A phenylalanine, sitting in a loop just past the end of a strand, marked the site in this study. Around it lay a strand edge and a helical face of our target, NADH-quinone oxidoreductase subunit F from Eubacteriales, possibly just one domain of that protein.

The target sequence was: MRVTICIGSACHLKGSREIIQQLQELVTEHGLSEKVDLNGSFCSGNCVNGVCVTVDDKLYSLKPDDTKEFFEKEILGRL

The starting antibody Fv was: VH: EVQLQQSGAELVRPGASVKLSCTTSGFTFTDYYIHWVKQRPEQGLEWIGRLDAENGDTKYDPKFQGKATITVDTSSNTAYLHLSSLTSEDTAVYYCDGVVRGQAKPYWGPGTSVTVSS VL: DIVMTQSPSSLTVTTGEKVTMTCKSSQSLLDEDDEGYPLTWYQQKPGQSPKLLIYWDIIRASGVPDRFTGSGSGTDFTLSISGVQAEDLAVYYCQNSDLDSSTFGAGTKLELK

I'll write HC and LC for the binder's heavy and light chains, numbered sequentially along each; residues without a chain label belong to the target. All structures and outcomes here came from computation, and none was measured.

At the outset, HC CDR3 ran alongside the target from D37 to F42, while LC CDR2 touched I7, F42 and the helix from R17 to Q24. At each step a script made substitutions in the best design so far, the parent.

## Step 1: CDR3 and the framework

We began with HC A104P/LC Y55L. The alanine had rested on F42 and shared a backbone hydrogen bond with G40; the framework tyrosine had grazed L38, N39 and G40.

Predicted affinity fell, and the parent stayed. The variant could not be placed reliably on the target. Proline lacks an amide hydrogen and may have upset the backbone pairing, though losing the tyrosine could also have mattered.

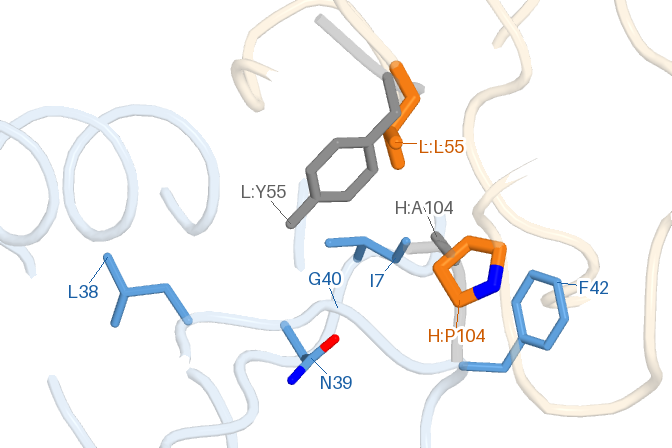
HC A104P/LC Y55L near target I7, L38, N39, G40 and F42, with old side chains gray, new ones orange and target residues blue. Each close-up shows one of several predicted models, with close polar atoms joined by dashes; a bond that most other predictions lack is treated as absent in the text.

## Step 2: Backbone hydrogen bonds

Next came HC G102A/LC R60N. Both original residues had hydrogen-bonded through their backbones, the glycine to F42 and the arginine to Q24.

The variant ranked about level with the parent and was set aside. Both bonds survived, as one might expect of contacts that need no particular side chain.

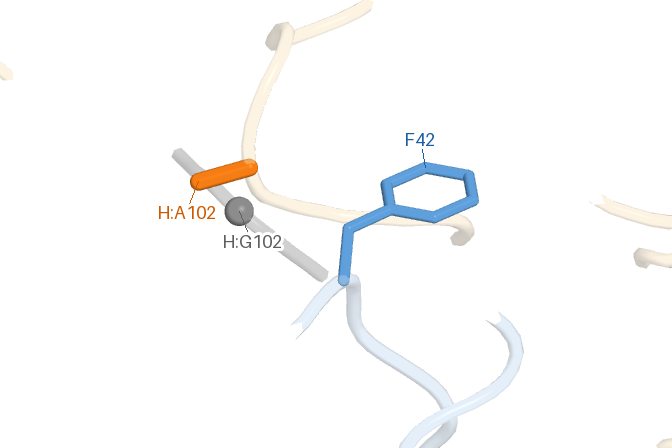
HC G102A beside target F42.

## Step 3: Around LC CDR2

In LC Y55S/I59V, the tyrosine had only skimmed L38 through G40, and the isoleucine had leaned on I20.

Predicted affinity hardly moved, so the parent remained. The serine made no lasting contact, and the valine lay against I7 and N39. LC I58 picked up I7 as LC W56 let go of it, and HC A104 gained packing on G40. Contacts seemed to have been traded evenly.

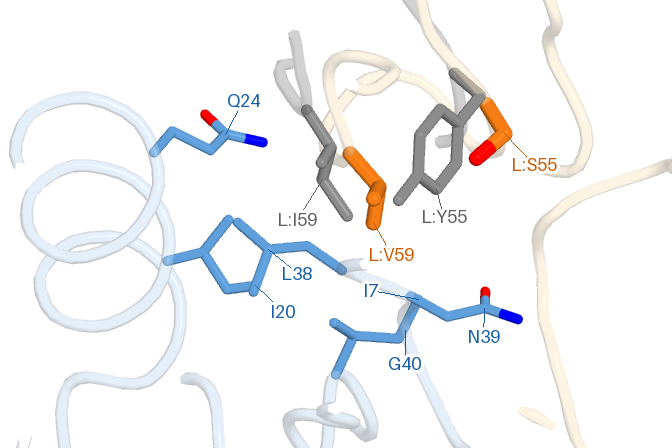
LC I59V/Y55S with target I7, I20, Q24, L38, N39 and G40.

## Step 4: A glutamate and a tryptophan

This step made LC E35T/W56F. The glutamate, in CDR1, had lain against S9; the tryptophan, in CDR2, had covered I7 and F42.

Again the ranking was essentially unchanged, and neither substitution was kept. The threonine hydrogen-bonded to the I7 backbone and touched S9 and H12, with no evident net benefit. Phenylalanine retained both hydrophobic partners, suggesting that a smaller ring could serve.

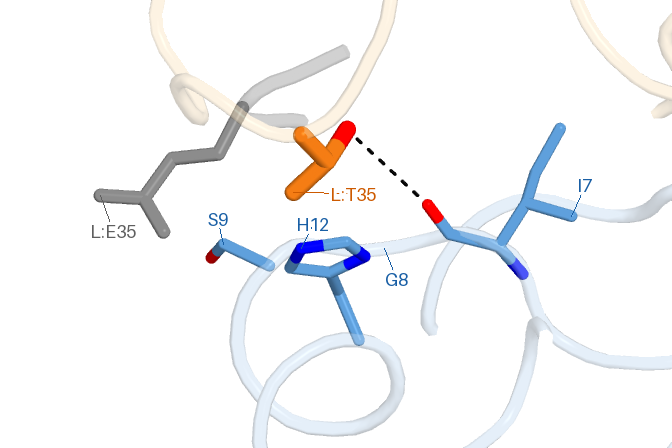
LC E35T near target I7, G8, S9 and H12.

## Step 5: Branched side chains

HC A104T/LC Y55V revisited the alanine that met G40 and F42, and the tyrosine lightly touching L38 through G40.

This was a poorer predicted binder, with no dependable pose, and it was dropped. Since serine at LC 55 had been tolerated in step 3, I'd suspect crowding at HC 104, although neither substitution was tested alone.

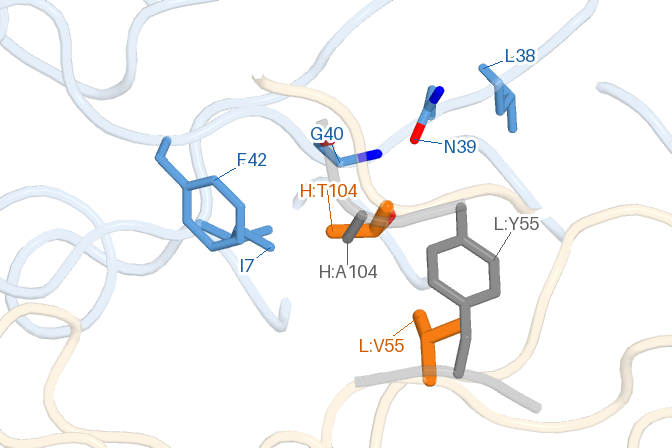
HC A104T/LC Y55V, laid onto the parent's pose, near target I7, L38, N39, G40 and F42.

## Step 6: Both ends of the strand

Now consider HC G102P/LC S62N. The glycine had paired with the F42 backbone, and the CDR2 serine had brushed S33, V36 and L38.

Predicted affinity rose, giving us a new parent. Proline kept the F42 bond, packed against that residue and added a backbone hydrogen bond to S41. The asparagine settled on D37, while HC A104 reached I7 and LC Y37 reached R17. Proline may have steadied the loop, but the credit belonged to the pair.

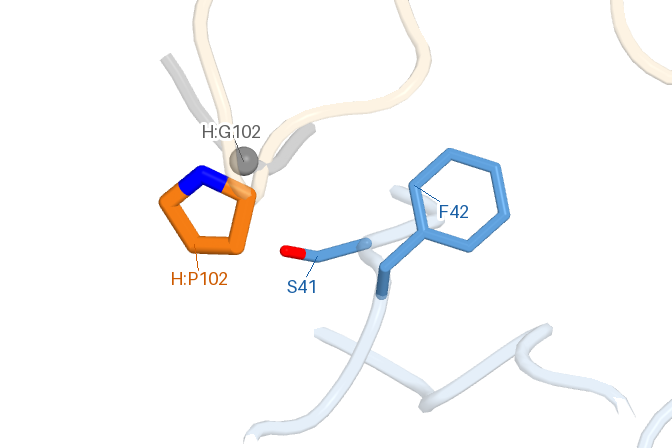
HC G102P alongside target S41 and F42.

## Step 7: Two tyrosines

LC W56Y/S101Y replaced the tryptophan on I7 and F42, along with a CDR3 serine that had no persistent target contact.

The pair was expected to enhance affinity and was carried forward. LC Y56 touched the same two residues, and LC Y101 still had no steady partner, so the contacts did not explain the gain.

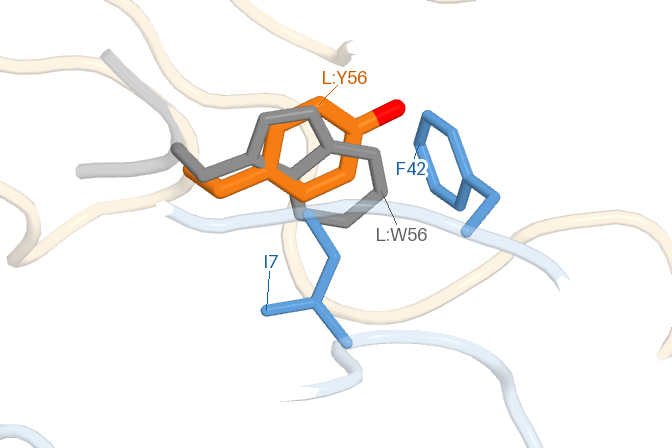
LC W56Y against target I7 and F42.

## Step 8: Aromatic substitutions

Then came HC Y32F/LC N62W. The CDR1 tyrosine had made no regular contact with the target; the asparagine had rested on D37.

The variant ranked better and became the parent. HC F32 stayed out of contact, whereas LC W62 spread across E34 and D37. A broad ring can cover the nonpolar stems of acidic side chains, which plausibly helped here.

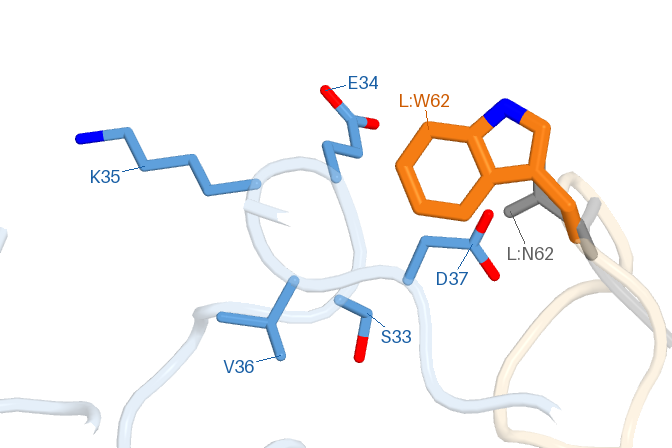
LC N62W beside target S33 through D37.

## Step 9: Two aspartates

With LC D33Y/D57E, we changed a CDR1 aspartate lacking a steady partner and a CDR2 aspartate that formed a salt bridge with R17.

Predicted affinity held roughly constant, and the parent stood. Glutamate preserved the bridge, LC Y33 gained a backbone hydrogen bond to S9, and LC I58 lost touch with Q21. Either acid apparently suited R17.

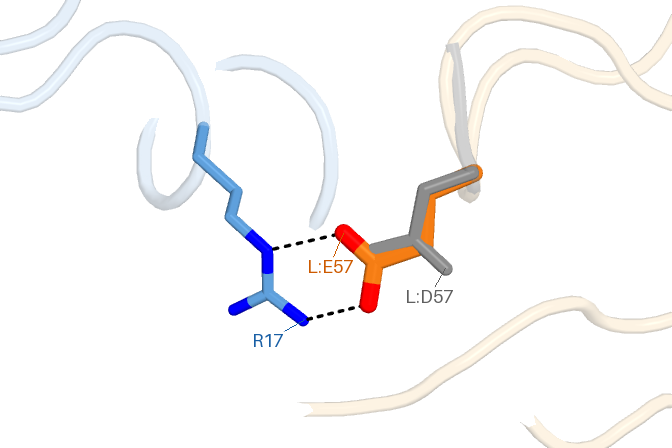
LC D57E facing target R17.

## Step 10: The CDR2 rings

LC Y56W/W62S restored two starting residues, replacing the tyrosine on I7 and F42 and the tryptophan on E34 and D37.

Predicted affinity fell sharply, and the variant was discarded. LC W56 retained both partners, while LC S62 exchanged packing for a hydrogen bond to D37. That bond was probably poor compensation for the lost surface, though the tyrosine's removal may have contributed.

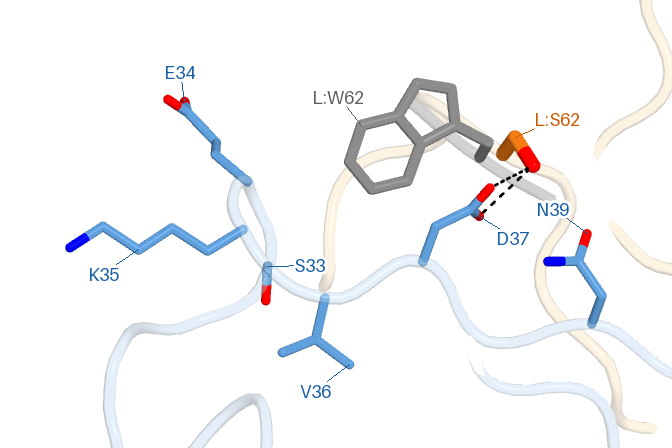
LC W62S near target S33 through D37 and N39.

## Step 11: Either side of F42

HC P102W/LC Y56K altered the proline bonded through its backbone to S41 and F42, and the tyrosine lying on I7 and F42.

The result ranked far worse and was not kept. HC W102 maintained the backbone bonds, but LC K56 touched only I7. Putting a charge on this hydrophobic patch was a likely cost, as was giving up proline's rigidity.

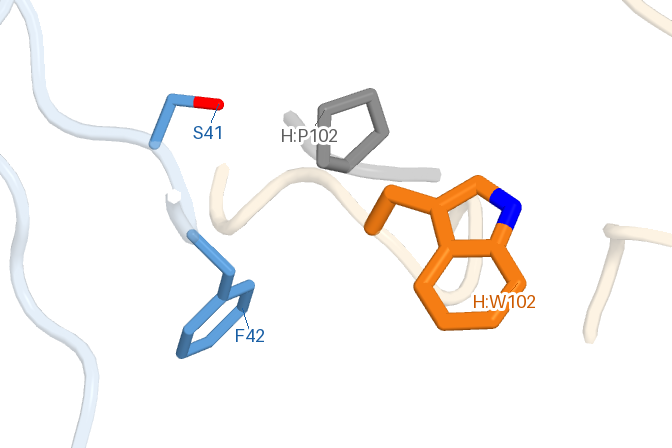
HC P102W next to target S41 and F42.

## Step 12: A glycine and an aspartate

In LC G36S/D57V, the CDR1 glycine had just grazed H12, and the aspartate had paired with R17.

These substitutions were expected to reduce affinity, so the parent stayed. The serine only brushed I7, and the valine scarcely met R17. The missing salt bridge was the simplest explanation, consistent with glutamate being tolerated earlier.

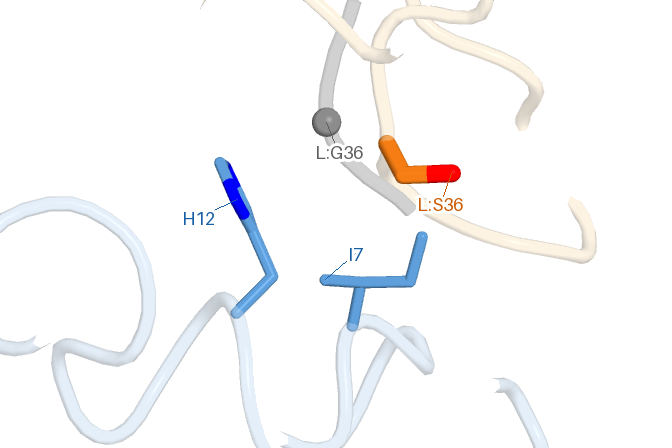
LC G36S near target I7 and H12.

## Step 13: Acids in LC CDR1

We then tried LC D34Y/E35L. In this parent, the aspartate lightly touched S9 and H12, and the glutamate lay against S9 and F42.

The variant ranked worse and was dropped. The tyrosine merely skimmed S9; the leucine packed on H12 and made a backbone hydrogen bond to it. Losing the glutamate's contacts, or two charges from an exposed loop, may have outweighed those additions.

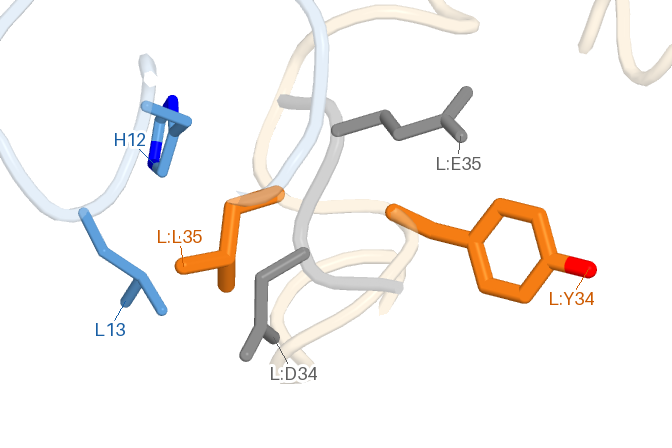
LC E35L/D34Y near target H12 and L13, with the parent laid onto the new pose.

## Step 14: Facing the helices

LC G36P/I58V changed the glycine that brushed H12 and an isoleucine that touched R17, I20 and Q21, with a backbone hydrogen bond to Q24.

This was a better predicted binder, and it took over as parent. Proline packed on I7 and H12. Valine gave up I20 but kept the rest, and LC I59 gained I7. Proline may have filled space and stiffened the loop in a way serine could not, though its effect was not isolated.

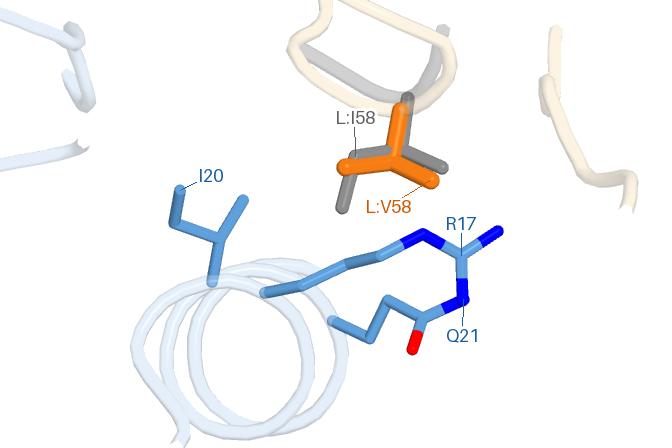
LC I58V against target R17, I20 and Q21.

## Step 15: A methyl group

In HC A104G/LC D33E, the alanine had been resting on F42, and the aspartate had made only glancing contact with H12.

Predicted affinity dropped steeply, and the parent was retained. The pose shifted, with glycine hardly reaching F42. LC E33 gained a backbone hydrogen bond to S9 and LC V58 reached I20, but LC D34 lost L13, and LC E35 and LC P36 lost their bond and packing to H12. The alanine's methyl may have helped seat the whole interface.

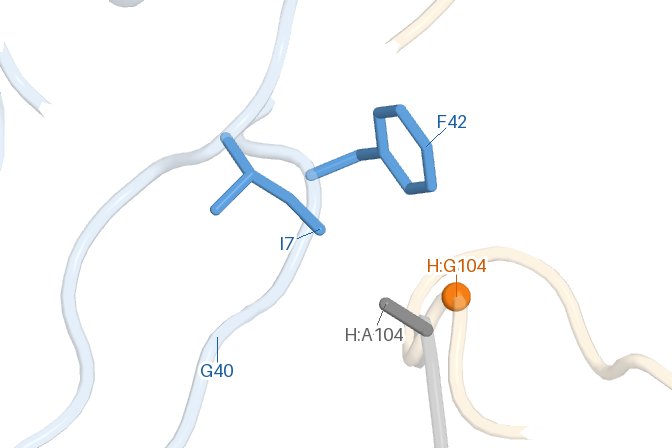
HC A104G near target I7, G40 and F42.

## Step 16: The edges of the site

LC D34Y/W62S replaced the aspartate, now lying on L13, and the tryptophan covering E34 and D37.

The variant was a poorer predicted binder and was not adopted. Tyrosine packed on S9 and L13, serine hydrogen-bonded to D37 and N39, and LC P36 lost I7. Lost tryptophan packing again seemed plausible, but each substitution had appeared in an earlier losing pair, so the blame could not be divided.

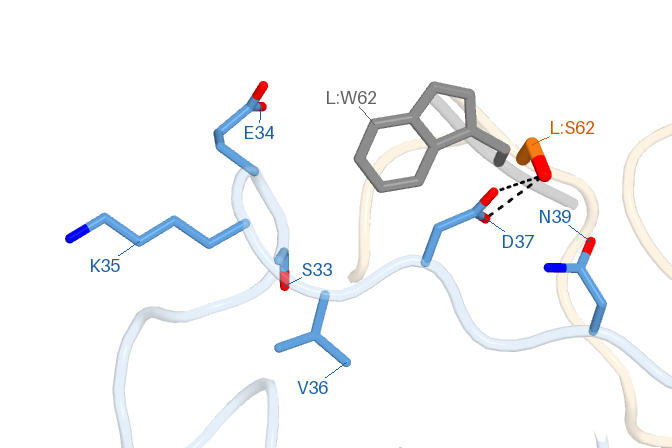
LC W62S beside target S33 through D37 and N39.

## What the predictions favored

The best design came from step 14 and carried HC Y32F/G102P with LC G36P/W56Y/I58V/S62W/S101Y. It ranked far better than the start, with a confidently predicted interface.

Its sequence was: VH: EVQLQQSGAELVRPGASVKLSCTTSGFTFTDFYIHWVKQRPEQGLEWIGRLDAENGDTKYDPKFQGKATITVDTSSNTAYLHLSSLTSEDTAVYYCDGVVRPQAKPYWGPGTSVTVSS VL: DIVMTQSPSSLTVTTGEKVTMTCKSSQSLLDEDDEPYPLTWYQQKPGQSPKLLIYYDVIRAWGVPDRFTGSGSGTDFTLSISGVQAEDLAVYYCQNSDLDYSTFGAGTKLELK

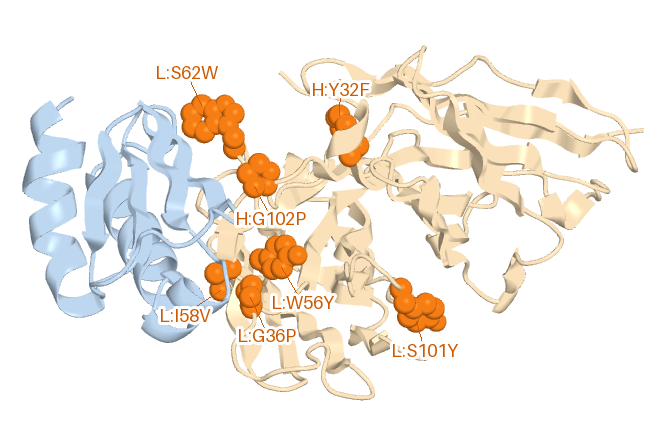
The whole final complex, with the target pale blue, the binder pale orange and side chains that differ from the start as orange spheres.

So what did this target want? Around F42, the predictions favored proline at HC 102, with backbone bonds to S41 and F42, alanine at HC 104, and an aromatic at LC 56, preferably tyrosine, bridging to I7. Along the helices, they favored proline at LC 36 against I7 and H12, an acid at LC 57 for R17, and aliphatic side chains at LC 58 and LC 59. Over E34 and D37, they favored tryptophan at LC 62.

Because substitutions came in pairs, the cautions remained inferences. The predictions argued against proline, threonine or glycine at HC 104, lysine at LC 56 together with tryptophan at HC 102, removing the charge at LC 57, tyrosine at LC 34, and trading the LC 62 ring for serine's hydrogen bonds.